Target, a DUF4304 domain-containing protein from Pseudomonadota: MAKQNEHGKLIAAAAKAALAPLGFRRVGQSRTWISDERYWAIWIEFQPSAWSKGSYLNVRPSWLWLRYGGNDDHPRPADFIPFENTEQFTPLIKDMAAIAAQTAVAMRDRFRTLEDVHRFFSERVSQDGFPVYRAAITAGLVGDLKAARPLFERMENIDMANWGPWILKLKTECAELAALLDDPVRYKAAILETITDRREKIRLPPDPQCLESTGSTVVG
Starting binder, an 89-residue minibinder: MKVIEIDEDSDKKLAKQLKRLIEEYANKPHLNIFQVDDELYAVDSIGKIRVKLDSKSKTIIVRGISDKEKKPLEKDLKRLLPGYKVIVR

Here is the predicted structure of the unmutated complex.
Amino acid sequence: MAKQNEHGKLIAAAAKAALAPLGFRRVGQSRTWISDERYWAIWIEFQPSAWSKGSYLNVRPSWLWLRYGGNDDHPRPADFIPFENTEQFTPLIKDMAAIAAQTAVAMRDRFRTLEDVHRFFSERVSQDGFPVYRAAITAGLVGDLKAARPLFERMENIDMANWGPWILKLKTECAELAALLDDPVRYKAAILETITDRREKIRLPPDPQCLESTGSTVVG
Amino acid sequence: MKVIEIDEDSDKKLAKQLKRLIEEYANKPHLNIFQVDDELYAVDSIGKIRVKLDSKSKTIIVRGISDKEKKPLEKDLKRLLPGYKVIVR
Repeated sequence: MAKQNEHGKLIAAAAKAALAPLGFRRVGQSRTWISDERYWAIWIEFQPSAWSKGSYLNVRPSWLWLRYGGNDDHPRPADFIPFENTEQFTPLIKDMAAIAAQTAVAMRDRFRTLEDVHRFFSERVSQDGFPVYRAAITAGLVGDLKAARPLFERMENIDMANWGPWILKLKTECAELAALLDDPVRYKAAILETITDRREKIRLPPDPQCLESTGSTVVG
Repeated sequence: MKVIEIDEDSDKKLAKQLKRLIEEYANKPHLNIFQVDDELYAVDSIGKIRVKLDSKSKTIIVRGISDKEKKPLEKDLKRLLPGYKVIVR
């Protein structure tokens, strides 16, 4: 593997100083940090360039109740900083890590409840595929059946000929969840199973009550 | 047909390299990657960026990249995938 170089050590140190106090943990020895938000997570990556030393910054939500496509996009909060030398890079990577921390705090404030996320998704359903998939499932989870049923119908009506075969996974899961819309206890149980599987995969501790305590507005 | 989502824990090195490369050119960089038999599909969270890689025909098609990034991405993809037909739209 490529050697750990001086700028990688500077990145790790700046990230730890800014992010560990907010409850972030480093994923292995990678440039990625994760915060456990129970039914969701925040990923922070100090992304390398394919061509030059330095760092991009990515701060992304991960919606753990979505079996597919739960790792979401977010605009980059900072410009790429090239590594030229330790003196040049140290203050820049420290500033970038501070921006990462600020962005994460803002994201926590933005998405305090599942209802906040439901509103966010329901406003962004112009495109079929993941936008409708995540909006349908989330509407069902918060009990907004007037929103959920048309969105599940849109998922059912997606023409596979216009998409790659991967979309069958989304359609199949949606068909299963749509069948549970009149049984909110079973719907919630299916969603909790997804969260549990995804938490285990990313090595977060089990949290079987994540939909019943803080940060949840699920009505079941 | 098997559809497998590829994540950071996967040992699929090429899929992860491809994801990283295209995400560097993308304005909102996260691609969801699915393997279906001998094909890889990647799509962003809103379906704007779409990638299909077919190893049997040695073809990669990328859609939704901004005009100014198309040529640089095409060059990098040819470097990553020697012998492939590269289409960037």

The site on the target is mixed. Helices supply Pro165, Trp166 and Lys169, with Arg198 and Lys201 adding positive charge. Strands contribute Trp43, Glu45, Gln47 and Tyr56, while loops bring Trp51 and the acidic pair Asp72 and Asp73. Every structure and every effect on binding described here is computed, and none has been tested by experiment. Each variant is compared with the incumbent, the best design so far, which at first is the starting binder.

What happens when two binder loops change together, D7Y + I46S? The pair is predicted to be harmful, so the incumbent stays. Asp7 forms a salt bridge with target Lys201; Tyr7 still lies against that lysine but has no charge to pair with it. Ile46 rests on target Pro131, whereas Ser46 only grazes Gln127. A likely reason is the lost charge pairing and nonpolar contact, though the two changes can't be separated.

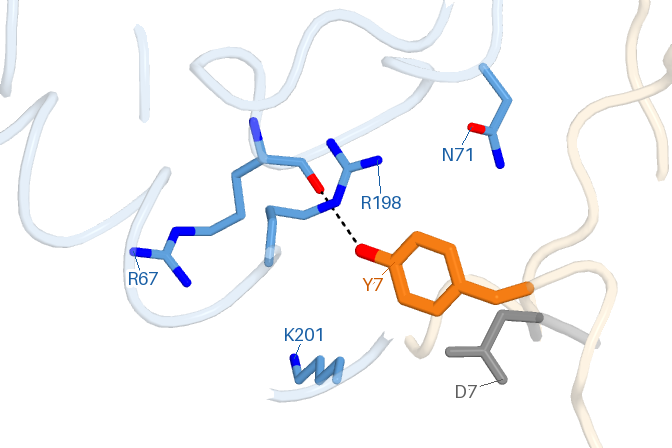
Binder change D7Y, with the old side chain in gray, the new one in orange and target residues Arg67, Asn71, Arg198 and Lys201 in blue. These views use one predicted model apiece and draw its polar contacts as dashes; the text counts only contacts that most of the models share.

How does the incumbent respond to D7S + E24F + H30Y, two loop changes and one in helix 1? Predicted affinity is much lower, and the change is not kept. Asp7 pairs with target Lys201, Glu24 hydrogen-bonds to Ser49 and Tyr56, and His30 lies against Arg60, Asn71 and Asp73. The variant's placement is too uncertain to read new contacts. Ser7 and Phe24 both give up a negative charge, which may contribute, but no single change can be blamed.

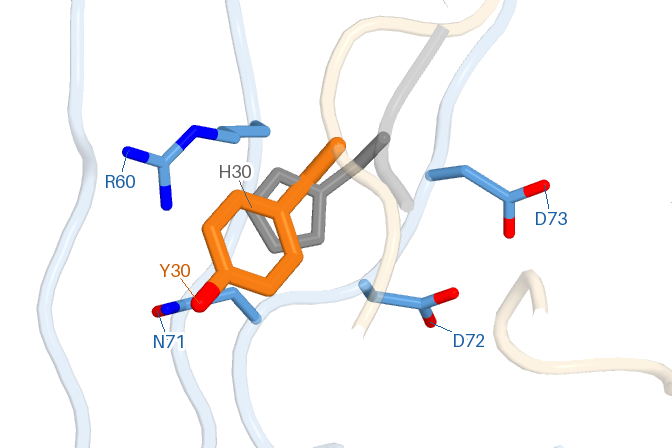
Binder change H30Y beside target residues Arg60, Asn71, Asp72 and Asp73.

What does M1F + E24N + R50Q do, at the first residue, in helix 1 and in strand 4? It underperforms the incumbent by a wide margin in silico, so the starting binder remains in place. Phe1 keeps the contact with target Pro165 and adds Leu168. Asn24, however, reaches only Gln47, where Glu24 bonds to Ser49, Tyr56 and the backbone of Ala50. Gln50 loses Arg50's contact with Trp163. The shorter, uncharged Asn24 is a plausible weak point, but it isn't tested alone.

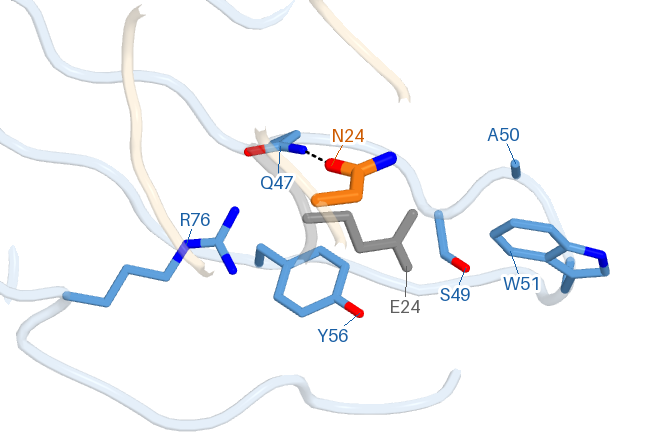
Binder change E24N near target residues Gln47, Ser49, Ala50, Trp51, Tyr56 and Arg76.

And if the helix 1 position shrinks to alanine while strand 4 turns acidic, as E24A + R50D? This is predicted to be strongly harmful, and the incumbent holds. Ala24 merely brushes target Tyr56 and Arg76, and Asp50 has no lasting contact in place of Arg50's with Trp163. Elsewhere, the binder's Arg20 settles against Gln47 and Lys28 forms a salt bridge with Asp73, yet these gains don't rescue the variant. Alanine cannot make Glu24's side-chain hydrogen bonds, which probably matters.

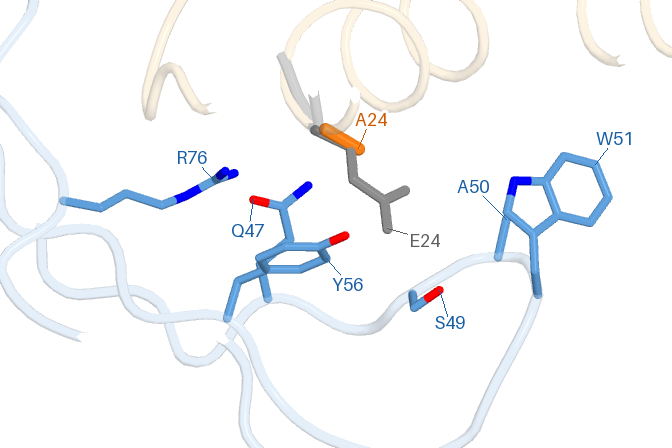
Binder change E24A near target residues Gln47, Ser49, Ala50, Trp51, Tyr56 and Arg76.

What follows from L21Y + S45T + R50T, spread over helix 1, a loop and strand 4? Predicted affinity is lower, and the incumbent is unchanged. Leu21 sits on target Trp51, while Tyr21 moves to Ala50. Ser45 hydrogen-bonds to Asp72 and Asp73; Thr45 touches both without those bonds. Thr50 has no lasting partner. The binder also shifts, with Phe34 reaching Lys169 and Leu170 as Met1 and Val3 lose their contacts. Lost polar contacts at position 45 may contribute, but the shift blurs the cause.

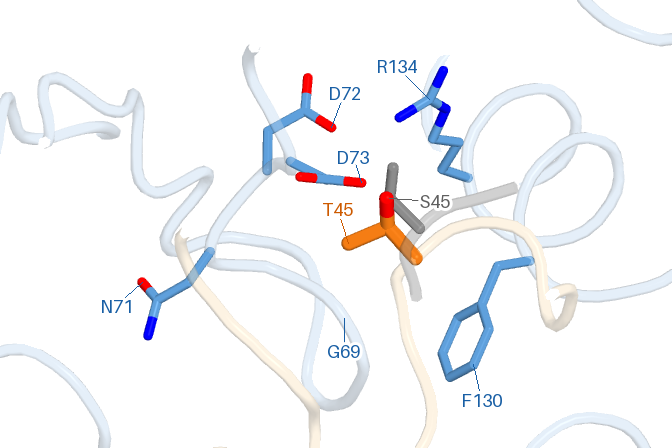
Binder change S45T near target residues Gly69, Asn71, Asp72, Asp73, Phe130 and Arg134.

Can the sheet and its neighboring loop take V36K + Y41H + D44E? In silico the variant falls far short of the incumbent, which is retained. Val36 and Tyr41 both lie against target Pro165 and Trp166, and Tyr41 also meets Gly164. Asp44 is close to Asp73, a like-charge pairing that Glu44 would not cure. With the new placement unreliable, fresh contacts can't be read. One inference is that Lys36 puts a charge where a nonpolar side chain suits proline and tryptophan.

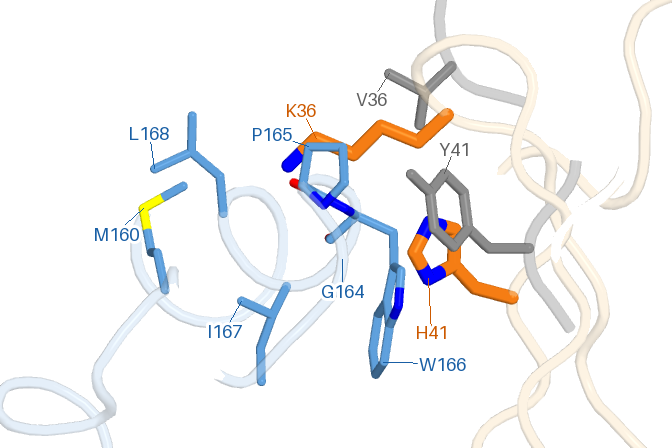
Binder changes Y41H and V36K, laid onto the earlier design's pose, near target residues Met160, Gly164, Pro165, Trp166, Ile167 and Leu168.

What becomes of V3R + D44H + D76L, in strand 1, a loop and helix 2? The variant is predicted to be harmful and is set aside. His44 looks good locally, swapping a like-charge neighbor for a hydrogen bond with target Asp73. Leu76 still touches Trp51 but loses Asp76's hydrogen bond to it. Val3 rests on Trp166 and Lys169, while Arg3 finds no stable partner, perhaps because arginine and Lys169 are both positive. The cost can't be pinned on one change.

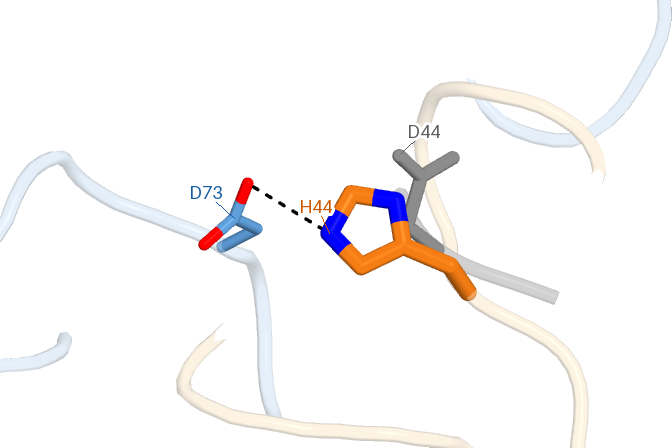
Binder change D44H beside target residue Asp73.

How does H30D + V36G + Y41E, one loop change and two in the sheet, compare? It is predicted to be severely harmful, leaving the incumbent in place. His30 contacts target Arg60, Asn71 and Asp73, while Val36 and Tyr41 cover Pro165 and Trp166. The new arrangement isn't modeled with enough confidence to trace. Asp30 would bring negative charge toward Asp73, and Gly36 has no side chain to cover the tryptophan; either could hurt, and the trial doesn't say which does.

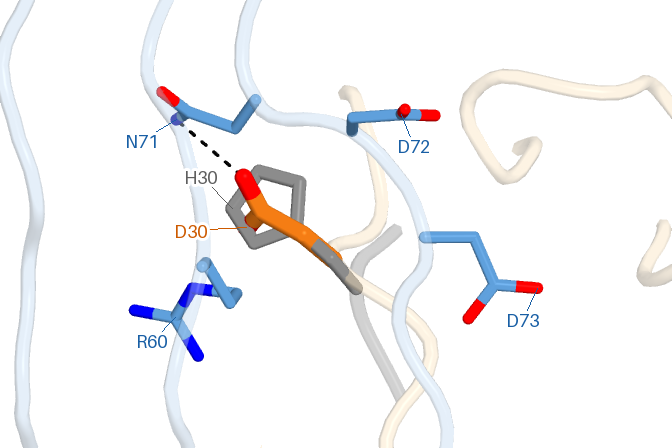
Binder change H30D near target residues Arg60, Asn71, Asp72 and Asp73.

Does Y41E fare differently when paired with A26P in helix 1? No: this variant also underperforms badly in silico, and the incumbent survives. Ala26 only skims target Arg76, whereas Tyr41 lies against Gly164, Pro165 and Trp166. The new pose is again uncertain. Glutamate lacks tyrosine's aromatic ring, a poor exchange beside tryptophan, but proline often disturbs helices, so position 26 may share the blame.

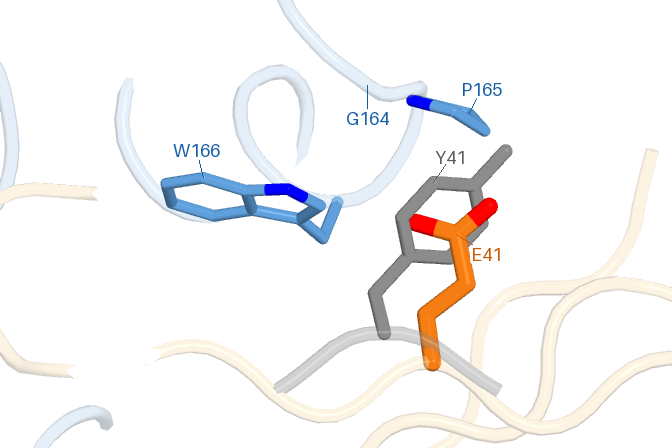
Binder change Y41E near target residues Gly164, Pro165 and Trp166.

What if helix 1 and strand 2 change together, as R20N + F34L? This variant outperforms the incumbent in silico and takes its place. Asn20 skims target Gln47 and Pro48, where Arg20 skimmed Gln47 alone. Leu34 keeps Phe34's contacts with Tyr68 and Trp166, trading Phe130 for Lys169. The pose shifts: Glu24 and Tyr25 now meet Trp51, while Met1 and Val3 lose contacts. Leucine stays nonpolar, which plausibly suits the aromatic neighbors, but credit remains shared.

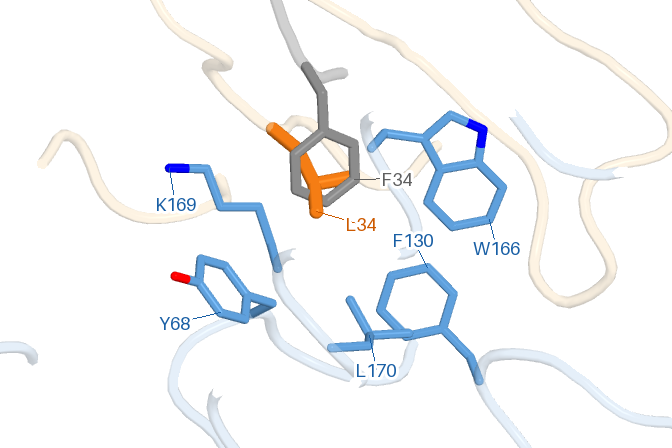
Binder change F34L near target residues Tyr68, Phe130, Trp166, Lys169 and Leu170.

With that new incumbent, what does I4F + E24N + S45T do? Predicted affinity drops sharply, and the variant is not carried forward. Position 4, in strand 1, has no stable target contact before or after. Asn24 touches only target Tyr56, losing Glu24's hydrogen bonds to Ser49, Tyr56 and the backbone of Ala50. Thr45 gains a bond to Asp73 but loses Ser45's backbone pairing with Phe130. The loss of glutamate's charge and reach is again a reasonable suspect, not an isolated cause.

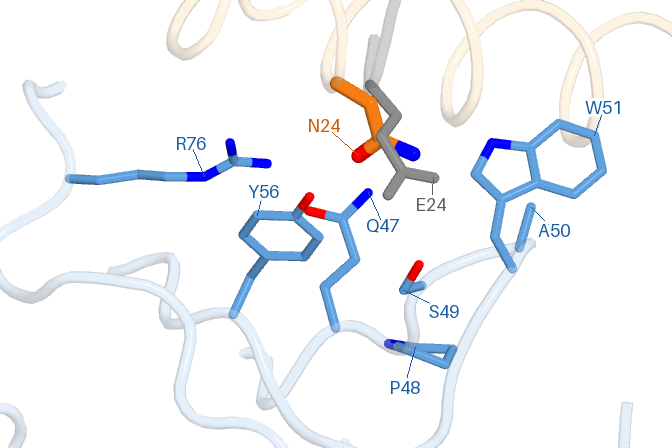
Binder change E24N near target residues Gln47, Pro48, Ser49, Ala50, Trp51, Tyr56 and Arg76.

How about H30Y + I49Q + L53V, two loop changes and one in strand 4? Predicted affinity is higher, and this variant becomes the incumbent. Tyr30 only skims target Asn71 and Asp73, less than His30's contact with Arg60 and Asn71. Gln49 newly rests on Trp166, and position 53 has no lasting contact either way. The pose moves too: Met1 regains Pro165, and the backbones of Met1 and Val3 bond to Lys169 and Tyr68. The improvement may owe more to this resettling than to Tyr30, but that is unproven.

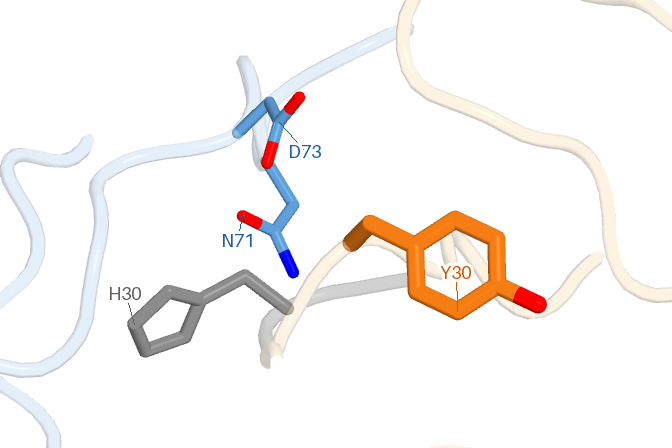
Binder change H30Y, with the old binder laid onto the new pose, near target residues Asn71 and Asp73.

Would N32R + A42I, in neighboring strands, add to that? The variant is predicted to be strongly harmful, and the incumbent stays. On paper Arg32 looks generous: it bonds to the backbone of target Gly69 and Asn71, forms a salt bridge with Asp72 and touches Phe130. Asn32 already bonds to the backbone of Gly70 and Asn71. Position 42 has no stable target contact in either version. Glu5 and Asp7 lose contacts elsewhere, but the contacts don't really explain so large a drop.

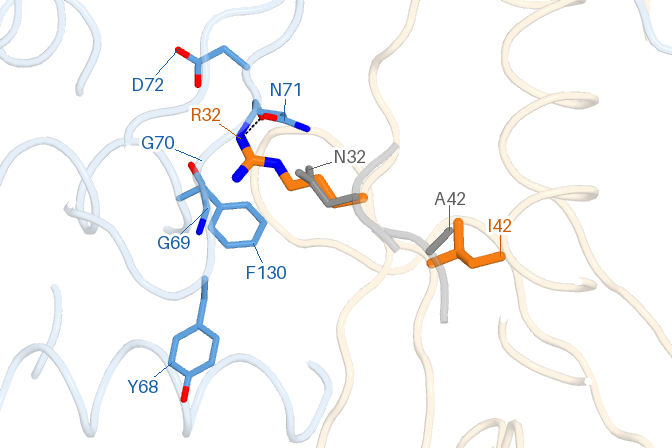
Binder changes N32R and A42I near target residues Tyr68, Gly69, Gly70, Asn71, Asp72 and Phe130.

What does N27K + L34M bring, in a loop and in strand 2? It underperforms in silico, so the incumbent is kept. Lys27 gains a backbone hydrogen bond to target Arg76, and Met34 keeps Trp166 while adding Phe130. Yet the backbone bonds of Met1 and Val3 disappear, as does Val3's contact with Tyr68. Methionine is nonpolar like leucine, so polarity doesn't explain the result; the lost contacts at the binder's start might.

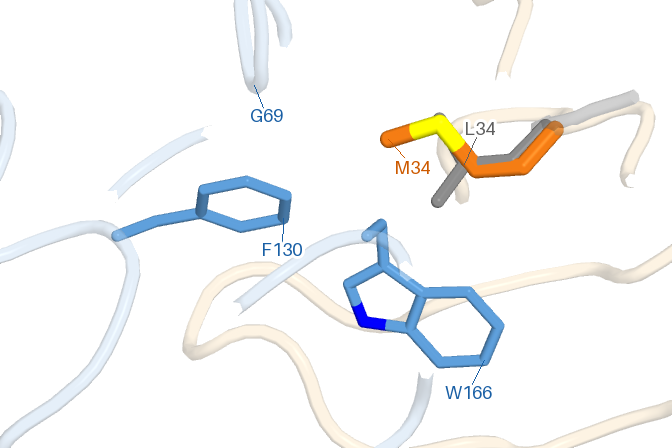
Binder change L34M near target residues Gly69, Phe130 and Trp166.

Finally, what does D7E + S66K do, with both changes in loops? The pair is predicted to be helpful and becomes the incumbent. Asp7 pairs with target Lys201; Glu7 pairs with Arg198 instead while still touching Lys201 and Ile202. Position 66 has no lasting target contact before or after. Glutamate keeps the negative charge with a longer side chain, which plausibly suits this basic patch. The contacts point toward position 7, though S66K isn't ruled out as a contributor.

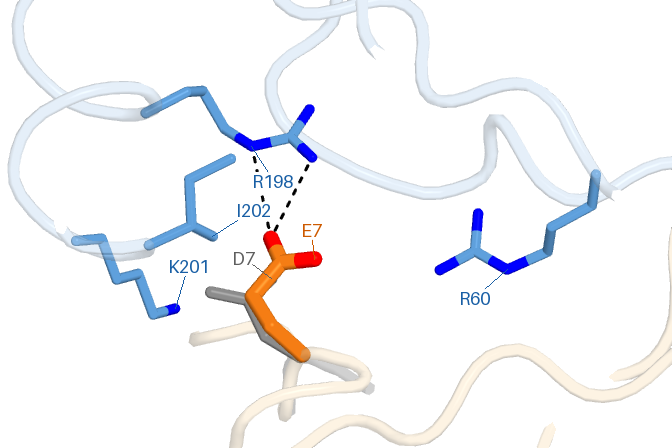
Binder change D7E near target residues Arg60, Arg198, Lys201 and Ile202.

That last variant is the overall best, predicted to be far better than the starting binder. It carries D7E + R20N + H30Y + F34L + I49Q + L53V + S66K.

Final binder: MKVIEIEEDSDKKLAKQLKNLIEEYANKPYLNILQVDDELYAVDSIGKQRVKVDSKSKTIIVRGIKDKEKKPLEKDLKRLLPGYKVIVR

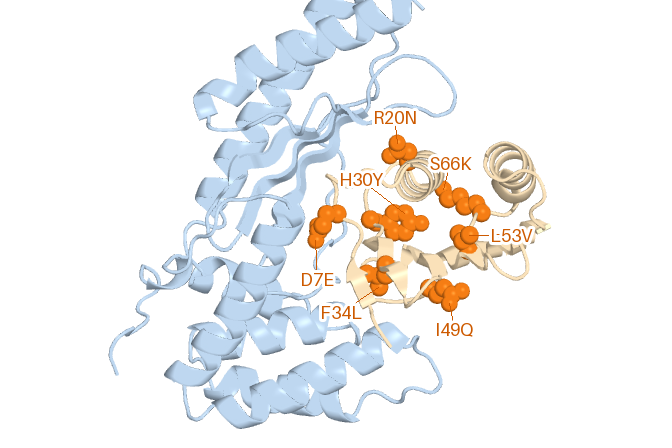
The whole final complex, with the target in pale blue, the binder in pale orange and the side chains that differ from the start as orange spheres.

So what does this target want from a binder? The predictions favor a negative charge at position 7, facing Arg198 and Lys201. Glutamate appears in the best design, while tyrosine and serine appear only in weaker variants. They also favor keeping Glu24, which bonds to Ser49, Tyr56 and the backbone of Ala50. Phenylalanine, alanine and asparagine there all accompany large predicted losses, though always alongside other changes.

Around Trp166, the predictions favor nonpolar or aromatic side chains: Val3, Leu34, Tyr41 and Val43 all touch it in the final model. Histidine or glutamate at 41 is best avoided. At 34, leucine arrives with a gain and methionine with a loss, so being nonpolar isn't the whole story. Gln49 shows that a polar side chain can also rest on this tryptophan.

Near Asp72 and Asp73, added negative charge looks risky, and Lys28 pairs well with Asp73 in the final model. Asn32 seems worth keeping, even though arginine makes more contacts on paper. Tyrosine at 30 appears in both a poor variant and a better one, so its own value is unsettled.

The broader lesson is to judge the whole interface: one attractive new contact can coincide with a worse predicted design, and changes made together leave their individual effects open.